# Editing an antibody Fv against a DUF3019 domain-containing protein from *Bowmanella pacifica*

Target sequence: MAQDVGWRIKPNVCVVEKMGDACQLELSIEIWGELPPHACLFFSDQQLQCWQVPAKHMQLSLSYSETTVLSMRHEDQDILTETLEVKAQSALRQRVRKPWSLF

Starting heavy (HC) and light (LC) variable domains, each numbered sequentially: VH: DVQLQESGPSLVKPSQTLSLTCSVTGDSITSNYWSWIRKFPGNRLEYMGYVATDGDPYYNPSLKSRISITRDTSKNQYYLDLNSVTTEDTATYYCANLEGDYWGQGTLVTVSA VL: DIVLTQSPATLSVTPGNSVSLSCRASQSVKNSLHWYQQKSHESPRLLIKFASELASGIPSRFSGSGSGTDFTLSINSVETEDFGMYFCQQVKTSNETFGGGTKLEIK

Predicted starting complex, target first:
Amino acid sequence: MAQDVGWRIKPNVCVVEKMGDACQLELSIEIWGELPPHACLFFSDQQLQCWQVPAKHMQLSLSYSETTVLSMRHEDQDILTETLEVKAQSALRQRVRKPWSLF
Amino acid sequence: DVQLQESGPSLVKPSQTLSLTCSVTGDSITSNYWSWIRKFPGNRLEYMGYVATDGDPYYNPSLKSRISITRDTSKNQYYLDLNSVTTEDTATYYCANLEGDYWGQGTLVTVSA
Amino acid sequence: DIVLTQSPATLSVTPGNSVSLSCRASQSVKNSLHWYQQKSHESPRLLIKFASELASGIPSRFSGSGSGTDFTLSINSVETEDFGMYFCQQVKTSNETFGGGTKLEIK
Repeated sequence: MAQDVGWRIKPNVCVVEKMGDACQLELSIEIWGELPPHACLFFSDQQLQCWQVPAKHMQLSLSYSETTVLSMRHEDQDILTETLEVKAQSALRQRVRKPWSLF
Repeated sequence: DVQLQESGPSLVKPSQTLSLTCSVTGDSITSNYWSWIRKFPGNRLEYMGYVATDGDPYYNPSLKSRISITRDTSKNQYYLDLNSVTTEDTATYYCANLEGDYWGQGTLVTVSA
Repeated sequence: DIVLTQSPATLSVTPGNSVSLSCRASQSVKNSLHWYQQKSHESPRLLIKFASELASGIPSRFSGSGSGTDFTLSINSVETEDFGMYFCQQVKTSNETFGGGTKLEIK
């Protein structure tokens, strides 16, 4: 029985000081199932790497400043996709109602 | 180390089926993609197809109606069957992994009456 | 099918000189192009993967360049063991194809 092809990418979120700052990440990619041969990895529309037979595990160093998509394509069709998010430190520190403001 | 060895007849008559075996040592047949390539007189190379790690084959469209690539995991072998051959199928036949790192020595098959 | 055209068909060179071999694709294969060497009575030997990656065990005098449709194999300071046939191969599609070859021979 064929297994569905899938992947896990860690991390897929980068936290920066403020939106627009560059993220530097080393991504760990784990692939399972039978990925078709002659597949290529894309960062948005930029081809990063192709394989005749992709490895099941790989590491990738990326620098990016906005949320984007990492995709594995075969014959120009996406077969796996993942959103690589960028979040600002200030956006994650939501304004919290201070306890003494109730007083 | 990985080694590939082709075996089979060196002479086949027109209209018959050309059948070759590739014996693989140093790697499991289920851990790689395994290909057949042939070289015609005059140095033209043609990619014929492969068998995937799960046993699914791919065939060159120009051969699709005549070709079969199969394997036997217990013998660590994979096979080429090419039906209805003509003299135009005379070539040296190679087995290789898909990535092209390992090749057999090649076997000349002549198709002649 | 993606057609690969290699030129020249034959290249004569004195050992110690450098040469460049051309492979042109009928449509873009991006970087999905390999180079092989085949000497008489031997199997093909992978030299260059994906346009520019040197294959394992291949001397550094071999190098590859190009992208899209135009590719070059360079041999710096040709040695006597380098004479033979050279083939390019596109690996962009499952229906992989080979060029017609360039024969490198002693001048």

The structures here were modelled, so every effect on binding is a prediction rather than a measurement.

## Around target Glu34, His38 and Gln52

The first variant combined HC threonine 53 to alanine, HC leucine 98 to arginine and LC serine 94 to tyrosine. HC Thr53 had hydrogen-bonded to target Glu34, and LC Ser94 had grazed target His38 and His74. HC Leu98 had rested against target His38, Gln52 and Val53, with a backbone hydrogen bond to Gln52. The bottom line was much poorer predicted binding. No reliable complex emerged, so crowding by the two larger side chains was only a guess.

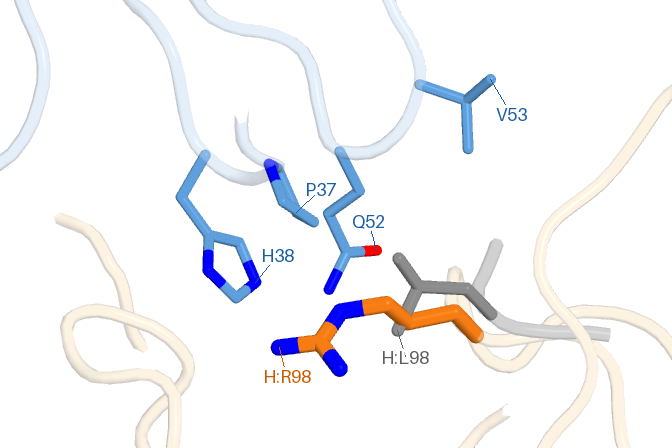
HC leucine 98 to arginine near target His38, Gln52 and Val53, with the old side chain gray, the new one orange and target residues blue. Each close-up shows one of several predicted models, with close polar atoms joined by dashes; the text counts only contacts that most of the models share.

Next came HC aspartate 54 to asparagine, LC serine 32 to alanine and LC serine 94 to valine. HC Asp54 had sat near the like-charged target Glu34, while LC Ser32 had brushed target Cys50, and LC Ser94 the two target histidines. In this binder, the edits sharply reduced predicted binding. The placement became uncertain, and the original contacts offered little explanation.

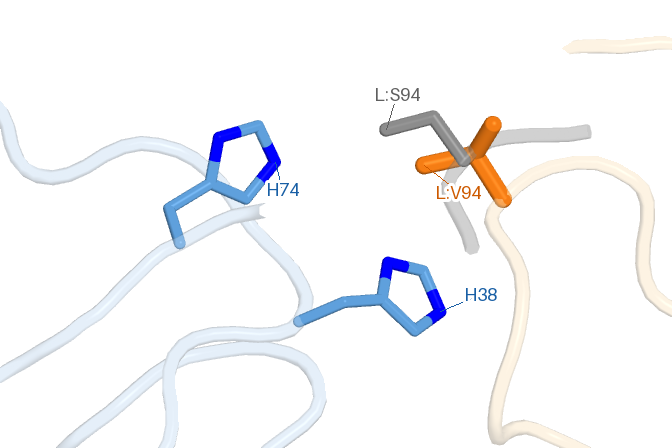
LC serine 94 to valine beside target His38 and His74.

Another variant joined HC tyrosine 33 to histidine, LC asparagine 31 to lysine and LC serine 94 to glycine. HC Tyr33 had covered target Pro37 and Val53 and hydrogen-bonded to Glu34. LC Asn31 had hydrogen-bonded to target Gln47, and LC Ser94 had made only its glancing contacts. Against the best design so far, the variant was at a large predicted disadvantage. It had no dependable position on the target, and no single edit could be blamed.

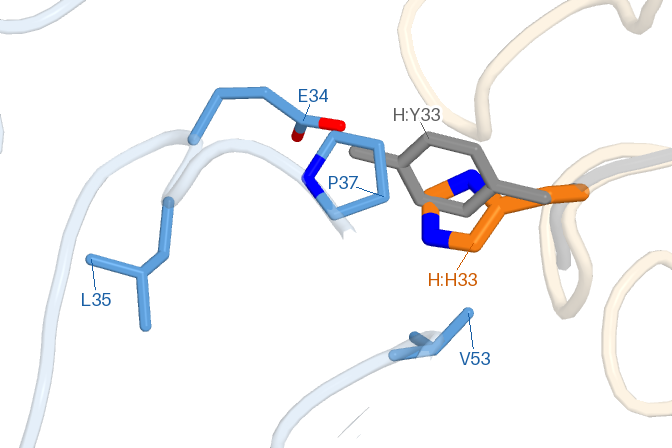
HC tyrosine 33 to histidine, overlaid on the earlier pose, with target Glu34, Pro37 and Val53.

HC tyrosine 33 to lysine, alanine 52 to methionine and aspartate 54 to serine all altered residues facing target Glu34: its hydrogen-bond partner, a marginal neighbor and a nearby negative charge, respectively. The net prediction was far poorer binding. The model could not settle on a complex, suggesting that a more favorable charge near Glu34 was not sufficient.

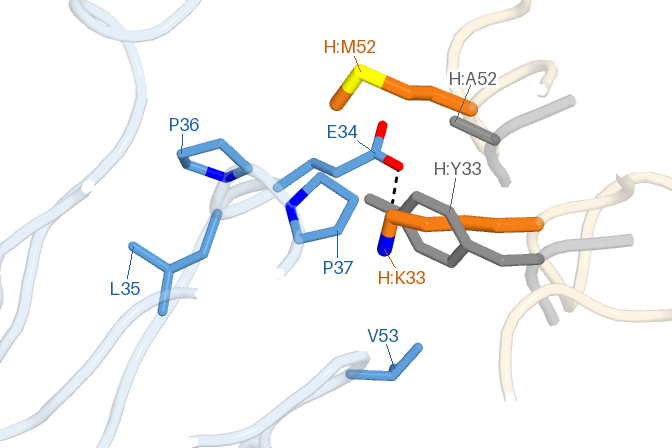
HC tyrosine 33 to lysine and alanine 52 to methionine near target Glu34, Pro37 and Val53.

HC leucine 98 to alanine was then tried with LC serine 32 to asparagine and LC glutamate 96 to aspartate. Both HC Leu98 and LC Glu96 had engaged target His38 and Gln52, the glutamate hydrogen-bonding to each, while LC Ser32 had skimmed target Cys50. Together, the edits greatly weakened predicted binding. No convincing arrangement remained, perhaps because two shortened side chains fell short of the same target pair.

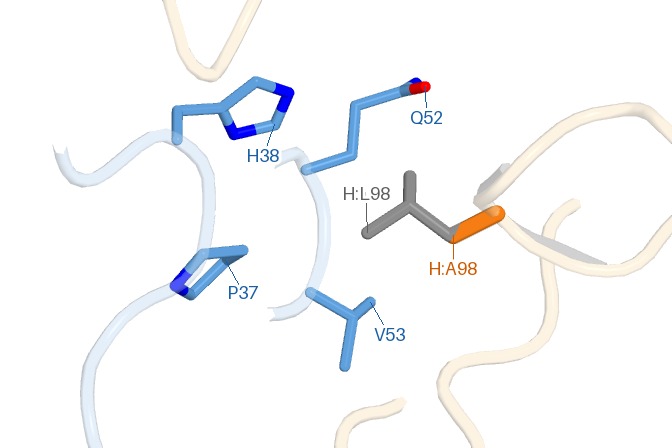
HC leucine 98 to alanine, superposed on the earlier pose, with target His38, Gln52 and Val53.

## The HC face over target Pro37 and Glu34

HC tyrosine 33 to lysine was also made alone, replacing the ring that had lain against target Pro37 and Val53 and bonded to Glu34. The comparison of predicted binding strongly favored the best design so far. Although the new contacts could not be trusted, this edit by itself sufficed for the loss. A flat ring probably suited those two nonpolar residues better than a flexible, charged chain did.

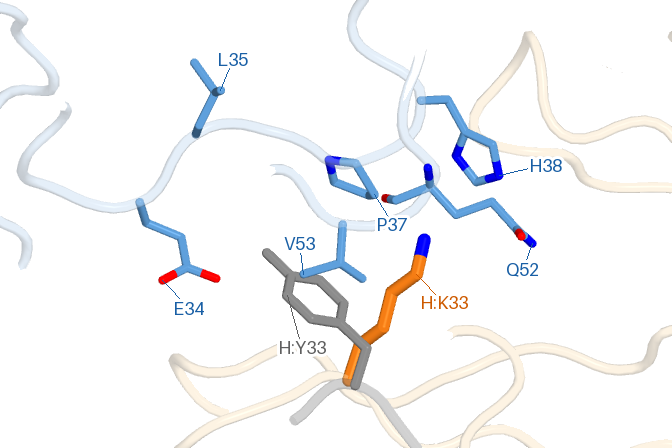
HC tyrosine 33 to lysine, overlaid on the earlier pose, with target Glu34, Pro37 and Val53.

HC tyrosine 50 to lysine changed the other ring that had leaned on target Pro37. The result was much poorer predicted binding, with no well-defined complex. Proline offers a hydrocarbon surface and nothing to compensate a charge, so partly burying a lysine there was probably costly.

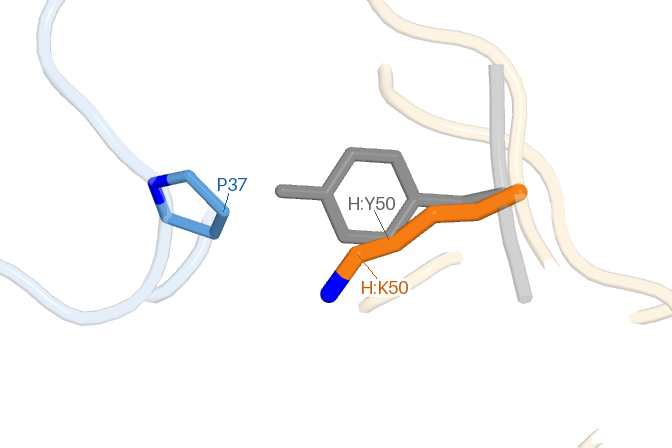
HC tyrosine 50 to lysine beside target Pro37.

HC aspartate 54 to isoleucine removed the negative charge next to target Glu34. In this binder, the edit left predicted binding essentially unaltered. The isoleucine lay against Glu34, so either the repulsion had mattered little or its relief was offset by putting a greasy group beside a carboxylate. The edit was not kept.

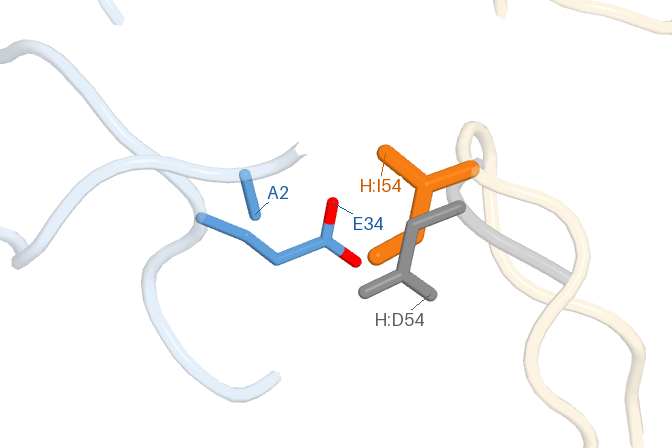
HC aspartate 54 to isoleucine with target Ala2 and Glu34.

The following variant combined HC tyrosine 33 to threonine, LC serine 32 to threonine and LC lysine 92 to threonine. HC Tyr33 had spanned target Glu34, Pro37 and Val53, whereas LC Ser32 had just reached target Cys50, and LC Lys92 target His38 and Asp76. In predicted binding, the best design so far kept a wide advantage. The variant's position was unresolved. Losing the ring was a plausible cause, though it was not isolated.

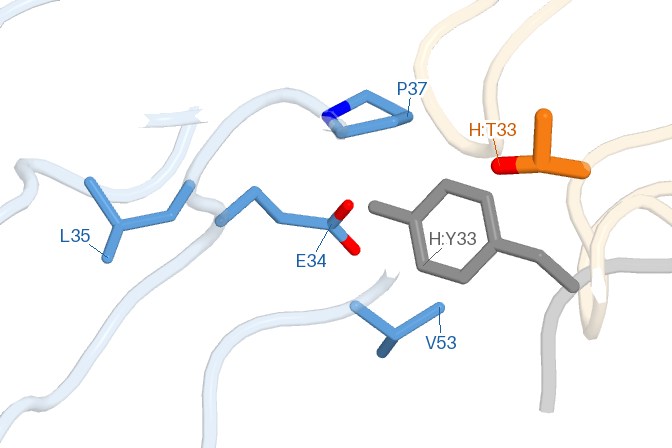
HC tyrosine 33 to threonine near target Glu34, Pro37 and Val53.

HC tyrosine 50 to leucine put an aliphatic side chain in place of the ring on target Pro37. The bottom line was improved predicted binding, and this variant became the best design so far. The leucine kept the Pro37 contact, and HC Tyr58 now reached target Pro36, Pro37 and His74. Meanwhile, LC Lys30 and Asn31 let go of target Gln47, and LC Phe50 left target Cys50. The smaller, still nonpolar residue apparently let the Fv reseat itself against the prolines. Subsequent variants carried HC Leu50.

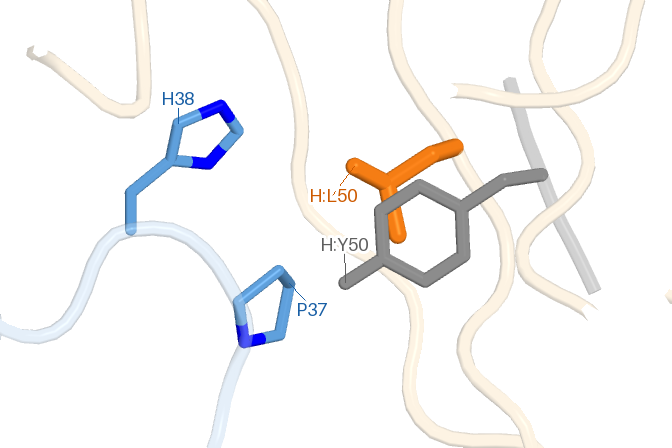
HC tyrosine 50 to leucine beside target Pro37 and His38.

## The LC loops and their HC neighbors

HC tyrosine 33 to arginine came with HC tyrosine 58 to glycine and LC serine 94 to threonine. In the reseated complex, HC Tyr33 had touched target Pro37, Val53 and Pro54, and HC Tyr58 target Pro36, Pro37 and His74. LC Ser94 had met target His38 and hydrogen-bonded to His74. These edits cut predicted binding severely and left no credible docking. Stripping two rings from the proline-rich surface may have contributed.

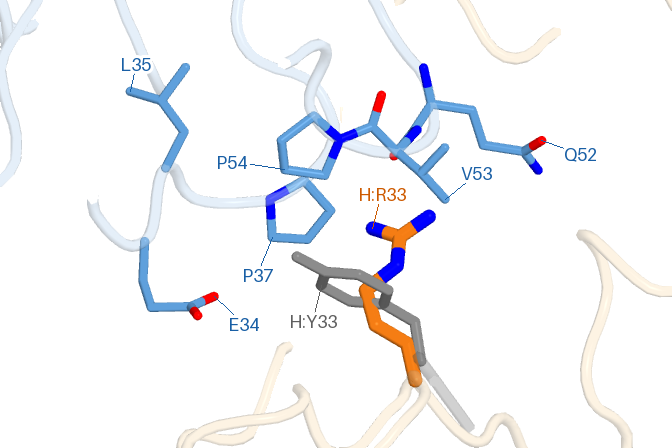
HC tyrosine 33 to arginine, superposed on the earlier pose, with target Pro37, Val53 and Pro54.

LC valine 91 to threonine swapped a methyl for a hydroxyl on a side chain that had pressed against target Gln52. Set against the best design so far, the variant was predicted to bind far less well. Its contacts were too uncertain to show why. Since the two residues are nearly the same shape, polarity was the likely problem, perhaps through a buried hydroxyl with no partner.

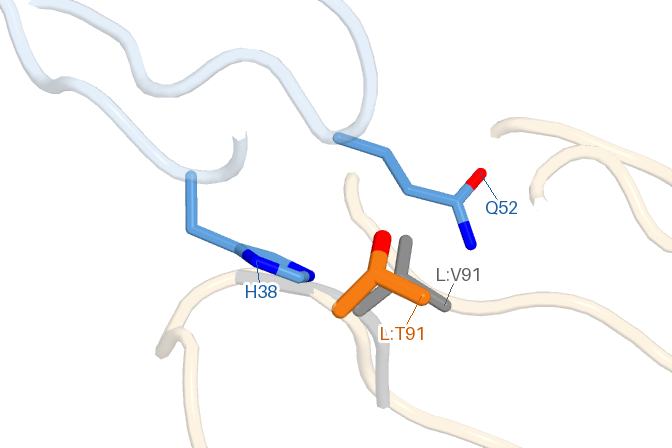
LC valine 91 to threonine, overlaid on the earlier pose, with target His38 and Gln52.

HC alanine 52 to serine, HC glutamate 99 to leucine and LC serine 94 to asparagine were made together. HC Ala52 had lacked a consistent target contact, HC Glu99 had adjoined target Val53, and LC Ser94 had contacted target His38 and His74. The upshot was far poorer predicted binding, without a trustworthy complex. Disturbing the serine's hydrogen bond to His74 was one possibility among several.

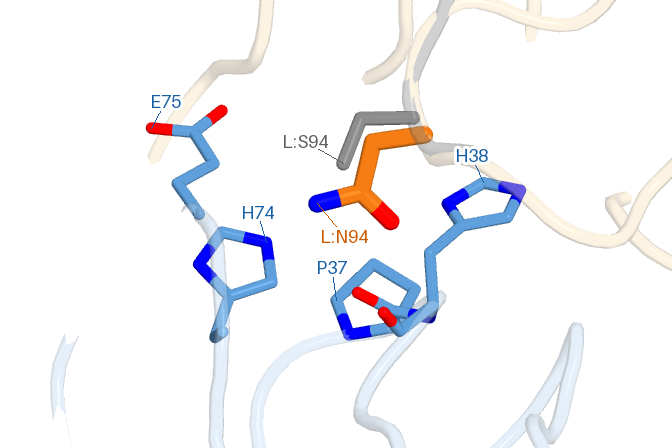
LC serine 94 to asparagine, superposed on the earlier pose, with target His38, His74 and Glu75.

Another variant brought together HC tyrosine 33 to methionine, HC tyrosine 58 to asparagine and LC histidine 34 to leucine. The tyrosines had shared the target's proline-rich surface, and LC His34 had hydrogen-bonded to target Gln52. The combination greatly reduced predicted binding, and the Fv could not be placed with confidence. Leucine could not have kept that hydrogen bond, but the loss of both rings might have mattered as much.

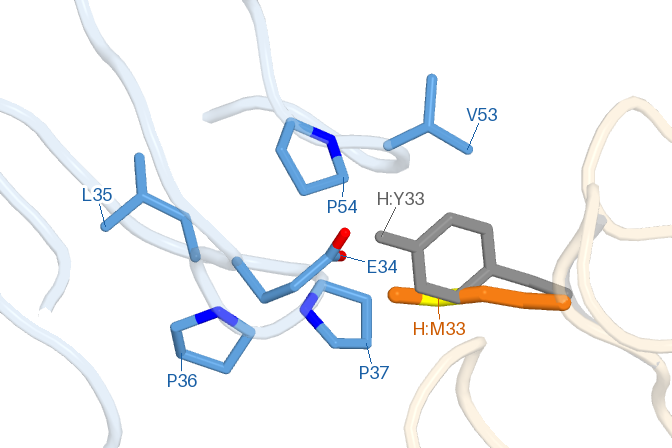
HC tyrosine 33 to methionine, overlaid on the earlier pose, with target Pro37, Val53 and Pro54.

HC tyrosine 33 to histidine returned, now with LC lysine 30 to valine and LC lysine 92 to alanine. HC Tyr33 had covered target Pro37, Val53 and Pro54. LC Lys30 had hydrogen-bonded to the backbone of target Leu48, and LC Lys92 had lain against target Cys50. Against the best design so far, the variant held a large predicted advantage, and all three edits were kept.

HC His33 retained target Pro37 and Val53, LC Val30 met target Gln47, and LC Ala92 stayed on target Cys50. LC Ser32 gained a hydrogen bond to the Cys50 backbone and LC Phe50 gained contact with target Trp51, while HC Tyr58 gave up target Pro36 and His74. Trimming two long, charged side chains may have let the LC settle onto this strand, though no edit was isolated. The same histidine had appeared in a much weaker variant earlier, so context evidently mattered.

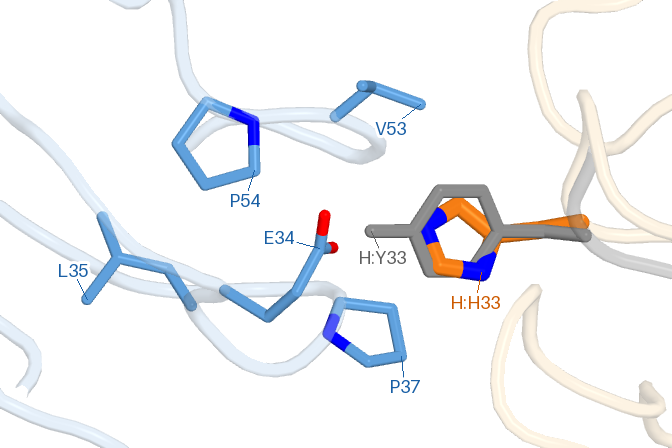
HC tyrosine 33 to histidine with target Pro37, Val53 and Pro54.

## The assembled interface

That variant was the best overall, carrying HC His33 and Leu50 with LC Val30 and Ala92. It was predicted to bind far better than the starting design, although its modelled interface was only moderately certain.

Final sequences: VH: DVQLQESGPSLVKPSQTLSLTCSVTGDSITSNHWSWIRKFPGNRLEYMGLVATDGDPYYNPSLKSRISITRDTSKNQYYLDLNSVTTEDTATYYCANLEGDYWGQGTLVTVSA VL: DIVLTQSPATLSVTPGNSVSLSCRASQSVVNSLHWYQQKSHESPRLLIKFASELASGIPSRFSGSGSGTDFTLSINSVETEDFGMYFCQQVATSNETFGGGTKLEIK

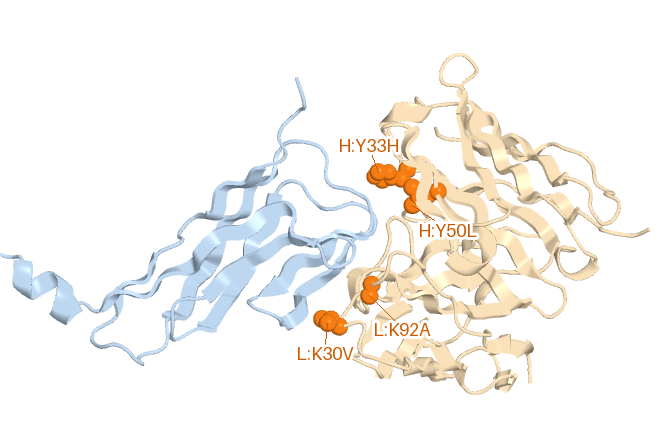
The final complex, with the target pale blue, the binder pale orange and side chains that differ from the start as orange spheres.

The predictions favor uncharged cover for target Pro37: a ring at HC 33 that also reaches Val53, leucine at HC 50 and, less certainly, tyrosine at HC 58. Around target His38 and Gln52, they favor keeping nonpolar HC Leu98 and LC Val91 alongside the hydrogen-bonding LC His34 and Glu96, although only the valine was tested alone. Serine also looks worth retaining at LC 94, where it finally bonded to target Glu75, but its replacements always came with other edits.

Along the target strand from Gln47 to Trp51, the models favor compact nonpolar residues at LC 30 and 92, with LC Ser32 bonding to the backbone and LC Phe50 against the tryptophan. They offer little reward for removing the charge at HC 54, and they argue most directly against lysine at HC 33 or 50 and threonine at LC 91.